Scientist: A loop tryptophan stands out at this site, with VH and VL residues gathered around it. The target is a DUF6881 domain-containing protein from Jatrophihabitans sp. GAS493: MPIVPVHFIAHWHHDDPNDPIRIYEEVGDDRTELRKVEEFRDGTLARADSINDGPTSLTWEPMPDIVEIEDQPDFSVELISAEQFEATWTQASDPVL

The starting antibody Fv is: VH: EVQLQESGTELVKPGASVKISCKASGYTTSLVYDHWVKQRPEQGLEWIGYIYENYDTTKYNEKFKVKATLTADQSSSTAYMQLNSLTSEDSAVYFCKRYSYFRPPLEYWGQGTTLTVSS VL: DIELTQSPSSLSASLGGKVTITCKASQDIGGHFGWYQHKPGKGPRLLIHYTSRLTPGIPSRFRGSGSGRDYSFSISNLEGGDIATYYCLQARSGTTFGGGTKLEIK

This is the structural model for those sequences.
């Protein structure tokens, strides 16, 4: 049976420009982090998958449940479609600097 | 930059208890798991357990389930490990490690706490 | 609980050479597997995570591979700075370290 990933945005509420404000997640049904995009307050995007990373990288431990993330005072979670995730993923690869 | 500061070196007597601290400095992140690791030269590294700082959810290596108690104070960003009924086998260096799901680098280590249990 | 059997317990190798260390898990760990370098007086240093991913800043002469229960780690072009003890670990359920491999370079 194919794995059907879950996609969501973890919105991280803080004032530090060095941490992302949104983390776009693609997570497998075994809670393996498959891909992510981090969005910073200045609009900068950083992404990672199992092959490529950069200023960010995937967790190697199973991800927390969405309920666990939502219970954090600094986080809220928004479920998104695979298409919404893919659009952001593609956007993160486009700037060449 | 996040740094983990462990409590200082301890010299204690057999049968006593000790509480080792691990304080994060920098700014506090959520979704943090604090792990504890025992290091003895001839025994290598042994994982003791972790605590999910926000809800005191713990998981222990079975070997340490009676010996160690993990707690945390989220407001001070400090994790604690209490070791009970100390014997010479507990003499070791103890490391805390913080794993953060959303803050690269994902893993931070303390400097180590040397515990000596003198007979 | 998951046990790791790491081999060998010690190695001696020459500068510029290559070494390989293996680790076998007591059950399938789904690739949640890493390799640490530990030098006396310092905290452990994560070299490889999720089986084969290099931690940022780690040179590509360090390599990891494996699947299921069977995992392997190699260091090519050995340098004096590679003298250390190396540990495999799993993170599928808690954390378990292998017994360690002391590497000496002659």
């Amino acid at each position: 049976m194919p794995i059907v990933p879950v996609h969501f945005i973890a919105h991280w509420h803080h004032d530090d420009p060095n941490d992302p404000i949104r983390i776009y997640e693609e997570v497998g049904d075994d809670r393996t982090e498959l891909r992510k995009v981090e969005e910073f307050r200045d609009g900068t995007l950083a992404r990672a998958d199992s092959i490529n990373d950069g200023p960010t990288s995937l967790t190697w431990e199973p991800m927390p449940d969405i309920v666990e993330i939502e219970d954090q005072p600094d986080f809220s979670v928004e479920l998104i479609s695979a298409e919404q995730f893919e659009a952001t993923w593609t956007q993160a690869s486009d700037p060449v600097l | 930059e996040v740094q983990l500061q462990e409590s200082g070196t301890e010299l204690v007597k057999p049968g006593a208890s000790v509480k080792i601290s691990c304080k994060a400095s920098g700014y506090t992140t959520s979704l943090v798991y604090d792990h504890w690791v025992k290091q003895r030269p001839e025994q290598g590294l042994e994982w003791i357990g972790y605590i999910y700082e926000n809800y005191d959810t713990t998981k222990y290596n079975e070997k340490f389930k009676v010996k160690a108690t993990l707690t945390a104070d989220q407001s001070s960003s400090t994790a604690y490990m209490q070791l009970n009924s100390l014997t010479s086998e507990d003499s070791a260096v103890y490391f805390c490690k913080r794993y953060s799901y959303f803050r690269p680098p994902l893993e931070y280590w303390g400097q180590g706490t040397t515990l000596t249990v003198s007979s | 609980d998951i046990e790791l059997t790491q081999s060998p317990s010690s190695l001696s190798a020459s500068l510029g050479g290559k070494v390989t260390i293996t680790c076998k898990a007591s059950q399938d760990i789904g690739g949640h597997f890493g390799w640490y370098q530990h030098k006396p007086g310092k905290g452990p240093r994560l070299l490889i995570h999720y089986t084969s991913r290099l931690t940022p800043g780690i040179p590509s002469r360090f390599r990891g591979s494996g699947s299921g229960r069977d995992y392997s780690f190699s260091i090519s072009n050995l340098e004096g700075g590679d003298i250390a003890t190396y540990y495999c670990l799993q993170a599928r359920s808690g954390t378990t370290f292998g017994g360690g491999t002391k590497l000496e370079i002659k």

Colleague: That is the target's Trp60. Numbering is sequential along each chain, and residues not marked VH or VL belong to the target. All structures and binding changes here are computed, with none measured in a lab. Each round is compared with the template, the best design so far.

Scientist: I claim that VH Phe102Met, in CDR-H3, binds better than the starting template. Agree or disagree?

Colleague: Disagree; it's predicted to be about equal. The phenylalanine lies against Trp12, Ile23, Met63 and Phe75. Methionine keeps Ile23 and Phe75, so a flexible hydrophobic chain seems adequate for this greasy patch.

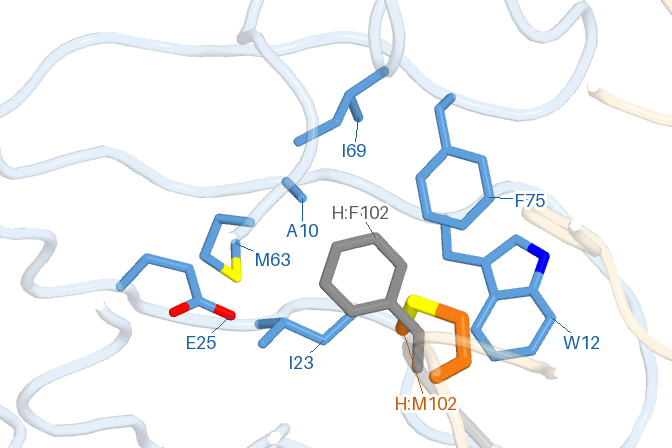
VH Phe102Met near target Trp12, Ile23, Met63 and Phe75, with the old side chain gray, the new one orange and target residues blue. Dashes in these pictures mark polar contacts in a single prediction; some don't hold up in repeat predictions, and the text doesn't count them.

Scientist: What does VH Tyr99Phe, in the same loop, do to affinity?

Colleague: It leaves predicted affinity about the same. The tyrosine rests along Thr59, Trp60 and Glu61, hydrogen bonding to Thr59 and the Trp60 backbone. Phenylalanine, lacking the hydroxyl, touches only Glu61, which suggests those bonds are dispensable.

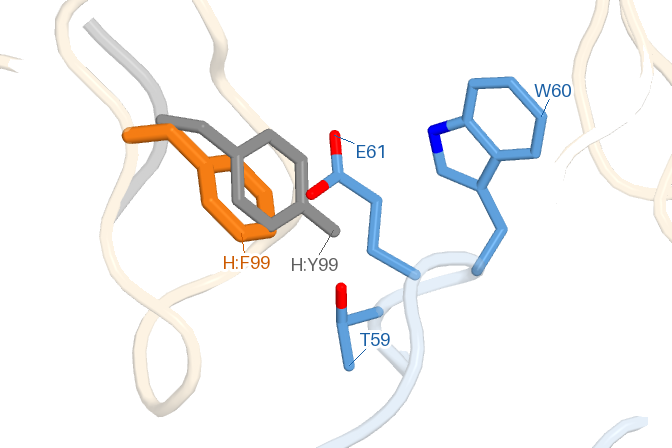
VH Tyr99Phe beside target Thr59, Trp60 and Glu61.

Scientist: How is binding affected by VH Tyr99Arg?

Colleague: It isn't, really, in the prediction. Arginine gives up the tyrosine's hydrogen bonds, stays against Trp60 and forms a salt bridge with Glu61. Pairing with that carboxylate looks like an even trade.

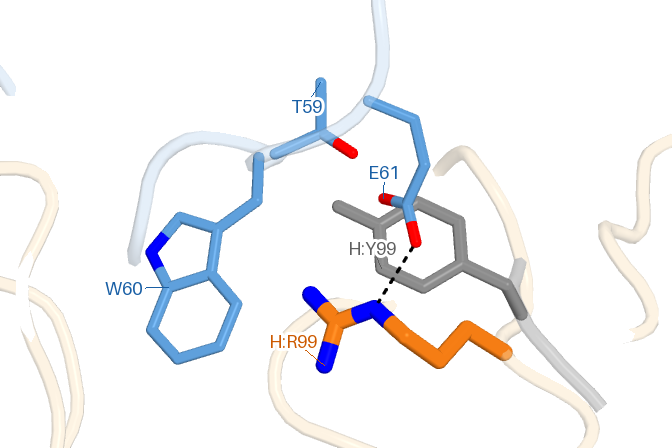
VH Tyr99Arg with target Thr59, Trp60 and Glu61.

Scientist: Pick the word for binding with VH Tyr101Phe, also in CDR-H3: stronger or weaker?

Colleague: Neither; it's computed as about equal. The hydrogen bond to the Pro62 backbone goes, but the ring still covers Thr59 and the stretch from Glu61 to Pro64. That packing probably matters more than the hydroxyl.

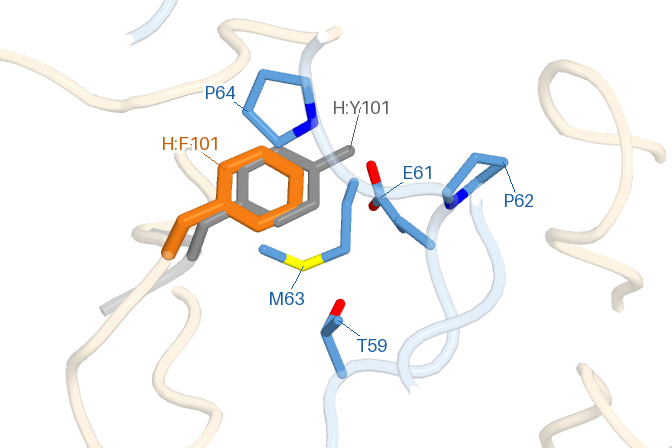
VH Tyr101Phe along target Thr59, Glu61, Pro62, Met63 and Pro64.

Scientist: Classify the effect of VH Tyr101Trp on binding: increased, decreased or unchanged?

Colleague: Essentially unchanged, as modelled. The larger ring keeps Thr59, Met63 and Pro64 and exchanges Glu61 and Pro62 for Ile23 and Ile69. There is apparently room for it, but the starting design remains the template.

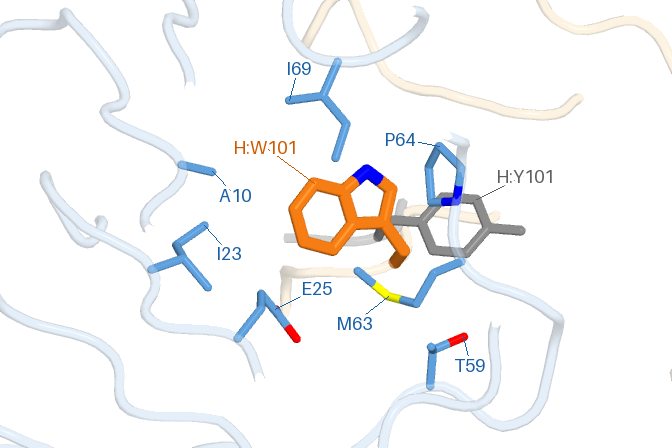
VH Tyr101Trp among target Ile23, Thr59, Met63, Pro64 and Ile69.

Scientist: Might VH Tyr52Ile, in CDR-H2, be expected to bind more poorly?

Colleague: No; it's predicted to bind better, and it becomes the template. The tyrosine lies against helical Glu68 and hydrogen bonds to Gln72, whereas isoleucine only grazes Pro64 and Glu68. However, VH Thr57 now hydrogen bonds to Glu68, the VH Tyr101 backbone bonds to Thr59, and VH Leu31 reaches Pro64. Removing the bulky ring may let its neighbours settle closer.

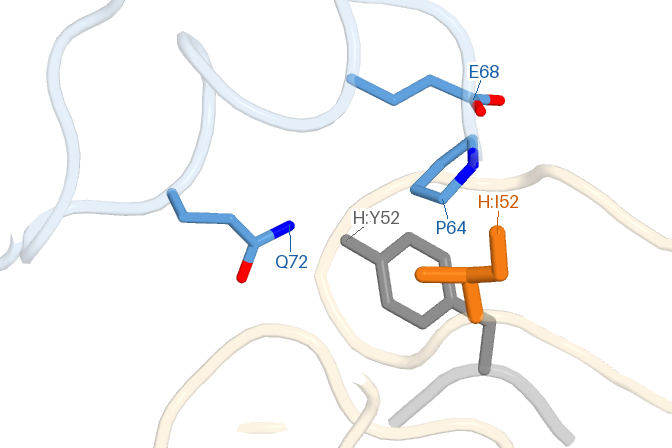
VH Tyr52Ile near target Pro64, Glu68 and Gln72.

Scientist: Suppose I say VL Ala91Val, in CDR-L3, improves on this new template. Do you agree?

Colleague: I disagree; predicted binding is about level. Alanine sits against Trp60, and valine extends that contact to Glu61. The extra bulk seems tolerated on this template, but it isn't kept.

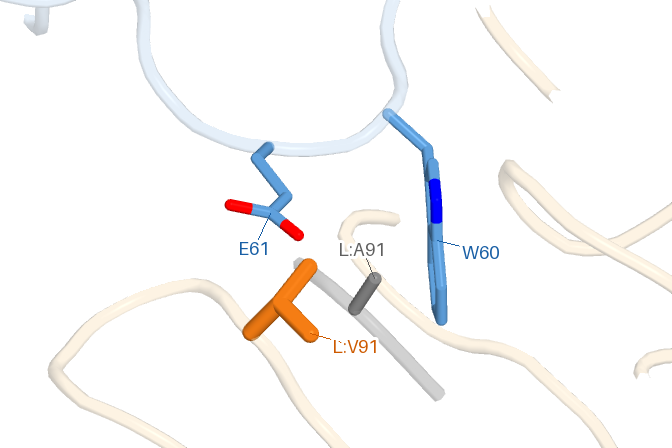
VL Ala91Val against target Trp60 and Glu61.

Scientist: What do VH Thr29Ser, in CDR-H1, and VH Tyr101His together do to affinity?

Colleague: They reduce it, by prediction. Serine rests on Trp12, which threonine only brushes. Histidine keeps Thr59, Met63 and Pro64 but loses Pro62 and the backbone bond to Thr59. A smaller, more polar ring may suit that surface poorly, though this round can't separate the substitutions.

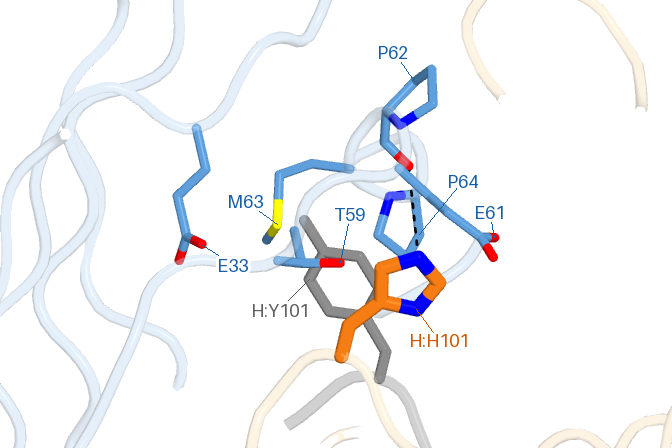
VH Tyr101His near target Thr59, Pro62, Met63 and Pro64.

Scientist: How does binding respond to VH Arg103Leu, in CDR-H3?

Colleague: Negatively, in the model. Both side chains touch Trp12, but only arginine can make the salt bridge with Asp19. Losing that charge pair is the likely cost, although contacts also shift elsewhere.

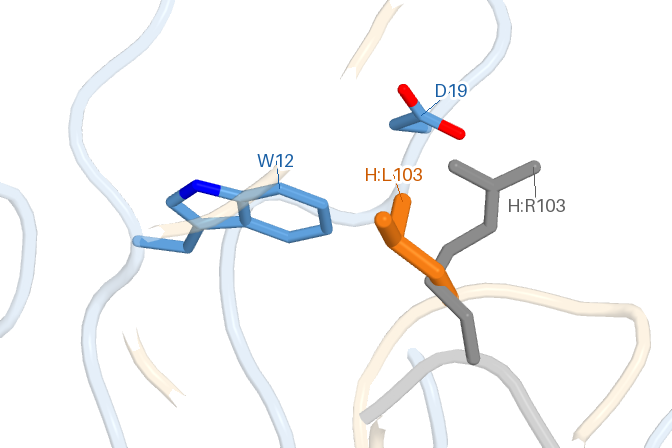
VH Arg103Leu beside target Trp12 and Asp19.

Scientist: Is binding stronger or weaker with VH Tyr99Arg and VH Phe102Met combined?

Colleague: Neither; the prediction is about equal. Arginine trades the tyrosine's packing on Thr59 for a salt bridge with Glu61. Methionine holds Trp12, Ile23 and Phe75 but lets go of Ile69, which VH Leu31 picks up. The template stays.

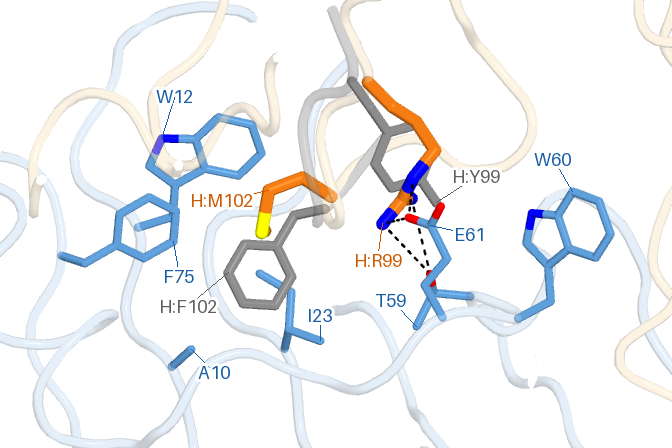
VH Tyr99Arg and VH Phe102Met with target Trp12, Ile23, Thr59, Glu61 and Phe75.

Scientist: Take VH Tyr50Arg, in CDR-H2, with VH Tyr101Arg. Is binding increased, decreased or unchanged?

Colleague: Decreased, as computed. VH Tyr50 only skims Pro62, and its replacement finds no lasting partner. VH Arg101 hydrogen bonds to the Glu61 and Pro62 backbones but no longer packs against Pro62 or Pro64. Either substitution could be responsible, and adding positive charge isn't automatically helpful on this acidic target.

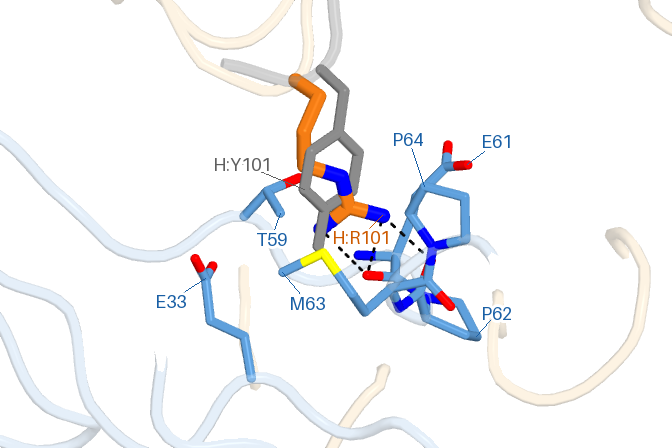
VH Tyr101Arg along target Thr59, Glu61, Pro62, Met63 and Pro64.

Scientist: Should we expect poorer binding from VH Lys97Thr, at the base of CDR-H3?

Colleague: Yes, poorer binding is expected. The lysine is only just within reach of Glu61, and threonine makes no stable contact with the target. So faint a contact hardly explains the drop; the lysine may supply longer-range attraction or help shape the loop.

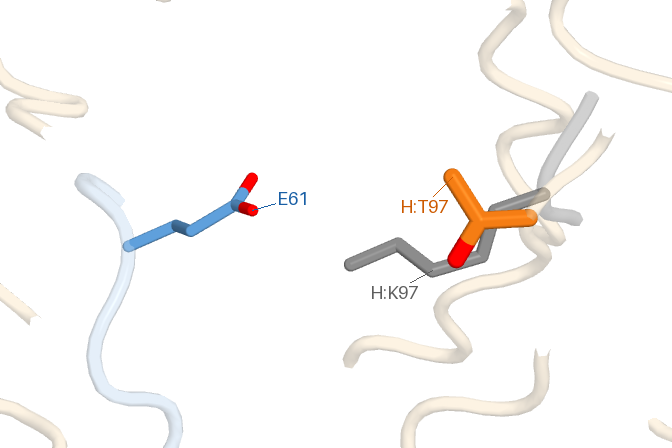
VH Lys97Thr near target Glu61.

Scientist: My next claim is that VH Asn54Gly, in CDR-H2, beats the template. Agree or disagree?

Colleague: Agree; it's predicted to bind far better and becomes the template. Asparagine packs and hydrogen bonds with Gln72, while glycine scarcely meets Asp71 or Gln72. The backbone takes over, with VH Glu53 bonding to Gln72 and VH Tyr55 to Asp71. Glycine allows backbone angles that other residues resist, which plausibly helps the loop fit the end of the target's helix.

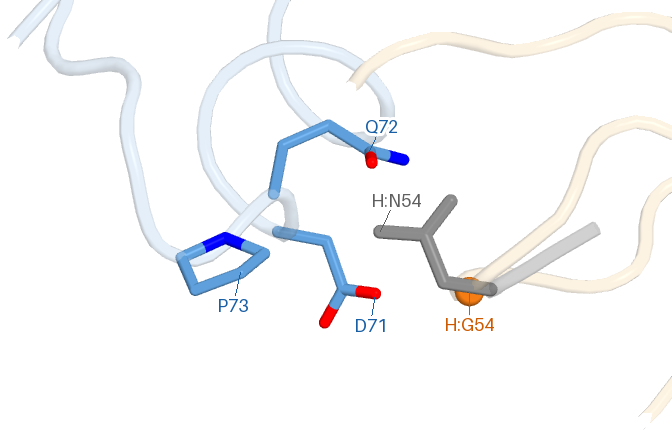
VH Asn54Gly beside target Asp71, Gln72 and Pro73.

Scientist: What happens to affinity with VH Leu31Ile, in CDR-H1, plus VH Pro104Glu, in CDR-H3?

Colleague: Predicted affinity falls sharply. Isoleucine keeps Ile69 and Gln72 and adds Phe75, but loses Pro64 and the backbone bond to Gln72. Glutamate hydrogen bonds to Thr59 and the Trp60 backbone, yet gives up proline's packing on Leu58. It also removes a rigid residue and brings negative charge near Glu61. Those are plausible costs, but neither substitution is tested alone.

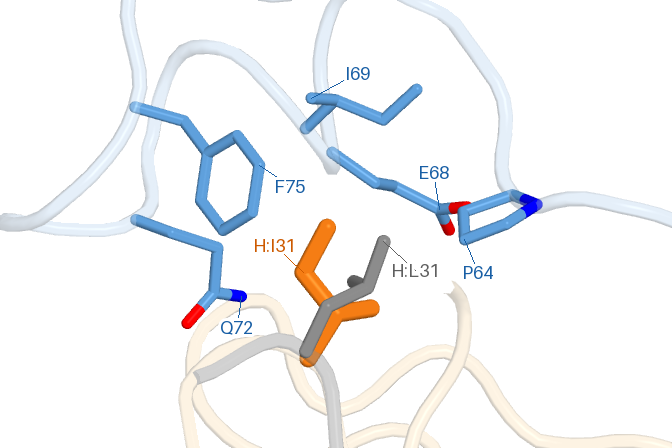
VH Leu31Ile among target Pro64, Ile69, Gln72 and Phe75.

Scientist: How is binding affected by VH Thr29Ser alone?

Colleague: Hardly at all, by prediction. Both residues rest against Trp12, so threonine's methyl group appears to contribute little. The template stays.

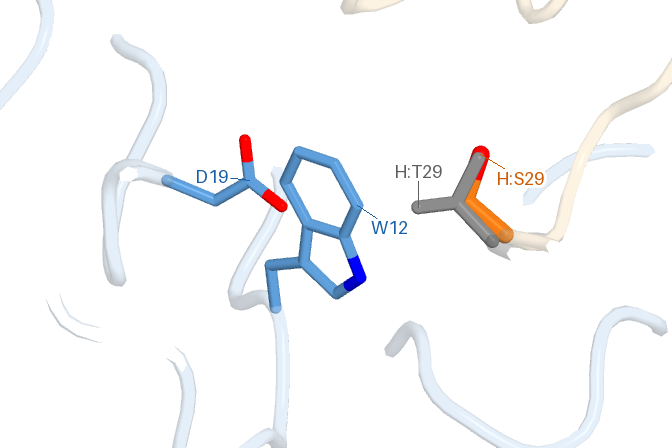
VH Thr29Ser near target Trp12 and Asp19.

Scientist: Now VL Ala91Val on the template carrying VH Gly54. Stronger or weaker?

Colleague: Much weaker, as modelled. Both side chains touch Trp60, and VH Lys97 even gains a salt bridge with Glu61, so the contacts don't account for it. Since valine is neutral on the earlier template, perhaps the altered fit leaves less room beside Trp60.

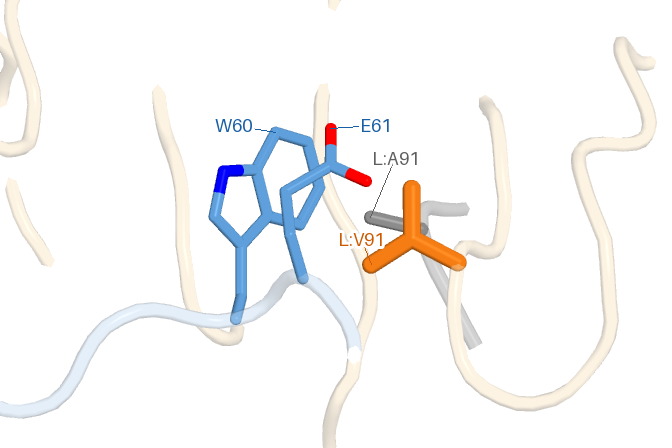
VL Ala91Val beside target Trp60 and Glu61.

Scientist: Classify VH Thr29Ser together with VH Leu31Ala: is binding increased, decreased or unchanged?

Colleague: Increased, in the prediction, and both are carried forward. Serine stays on Trp12. Alanine gives up leucine's contacts with Pro64, Ile69 and Gln72 and sits against Phe75. VH Ser30 now reaches Pro73 and bonds through its backbone to Asp74, while VH Lys97 pairs with Glu61. Because serine alone changes little, alanine probably makes the difference, perhaps by letting CDR-H1 move closer, though it may need the serine alongside.

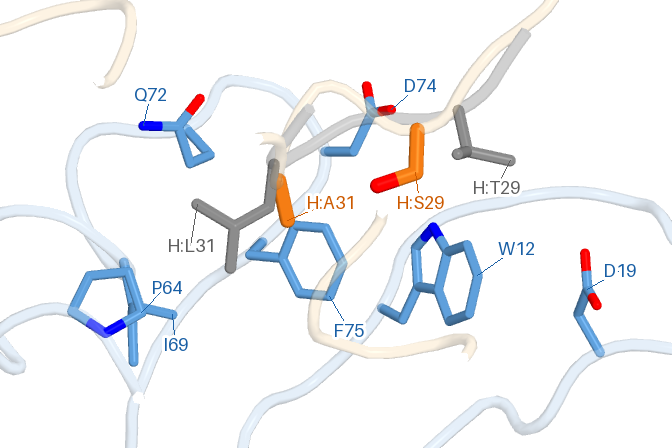
VH Thr29Ser and VH Leu31Ala with target Trp12, Pro64, Ile69, Gln72, Asp74 and Phe75.

Scientist: Which design is best overall?

Colleague: The one with VH Thr29Ser, Leu31Ala, Tyr52Ile and Asn54Gly, predicted to bind far better than the start, with a confidently modelled interface: VH: EVQLQESGTELVKPGASVKISCKASGYTSSAVYDHWVKQRPEQGLEWIGYIIEGYDTTKYNEKFKVKATLTADQSSSTAYMQLNSLTSEDSAVYFCKRYSYFRPPLEYWGQGTTLTVSS VL: DIELTQSPSSLSASLGGKVTITCKASQDIGGHFGWYQHKPGKGPRLLIHYTSRLTPGIPSRFRGSGSGRDYSFSISNLEGGDIATYYCLQARSGTTFGGGTKLEIK

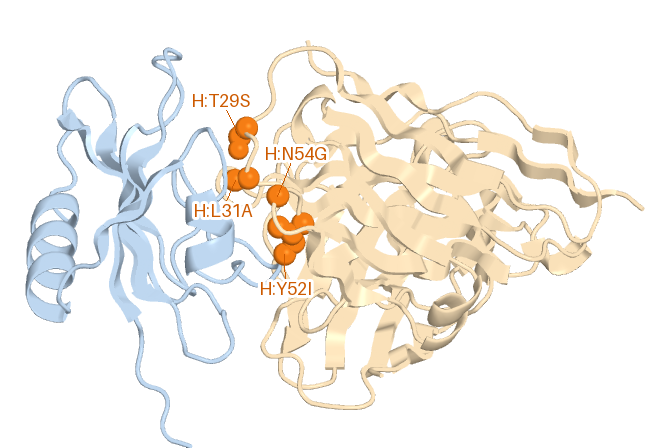
The whole final complex, with the target pale blue, the binder pale orange and side chains that differ from the start as orange spheres.

Scientist: So what does this target want from a binder?

Colleague: The predictions favor enclosing Trp60 with VH Tyr99 and VL Leu46, His49, Tyr50, Leu89 and a small Ala91. They favor a large hydrophobic ring at VH 101 over Met63 and Pro64, and phenylalanine or methionine at VH 102 against Ile23 and Phe75. Positive charge belongs where it has a partner, with VH Arg103 at Asp19 and VH Lys97 at Glu61. VH 99 is more forgiving, accepting tyrosine, phenylalanine or arginine.

Around the target's 68 to 75 stretch, they favor less bulk: isoleucine at VH 52, glycine at VH 54 and probably alanine at VH 31, with the binder's backbone supplying hydrogen bonds. They argue against removing the charges at VH 97 and 103, or enlarging VL 91 once VH Gly54 is present. Histidine or arginine at VH 101, arginine at VH 50, isoleucine at VH 31 and glutamate at VH 104 are also suspect, though the evidence against each comes only from paired substitutions.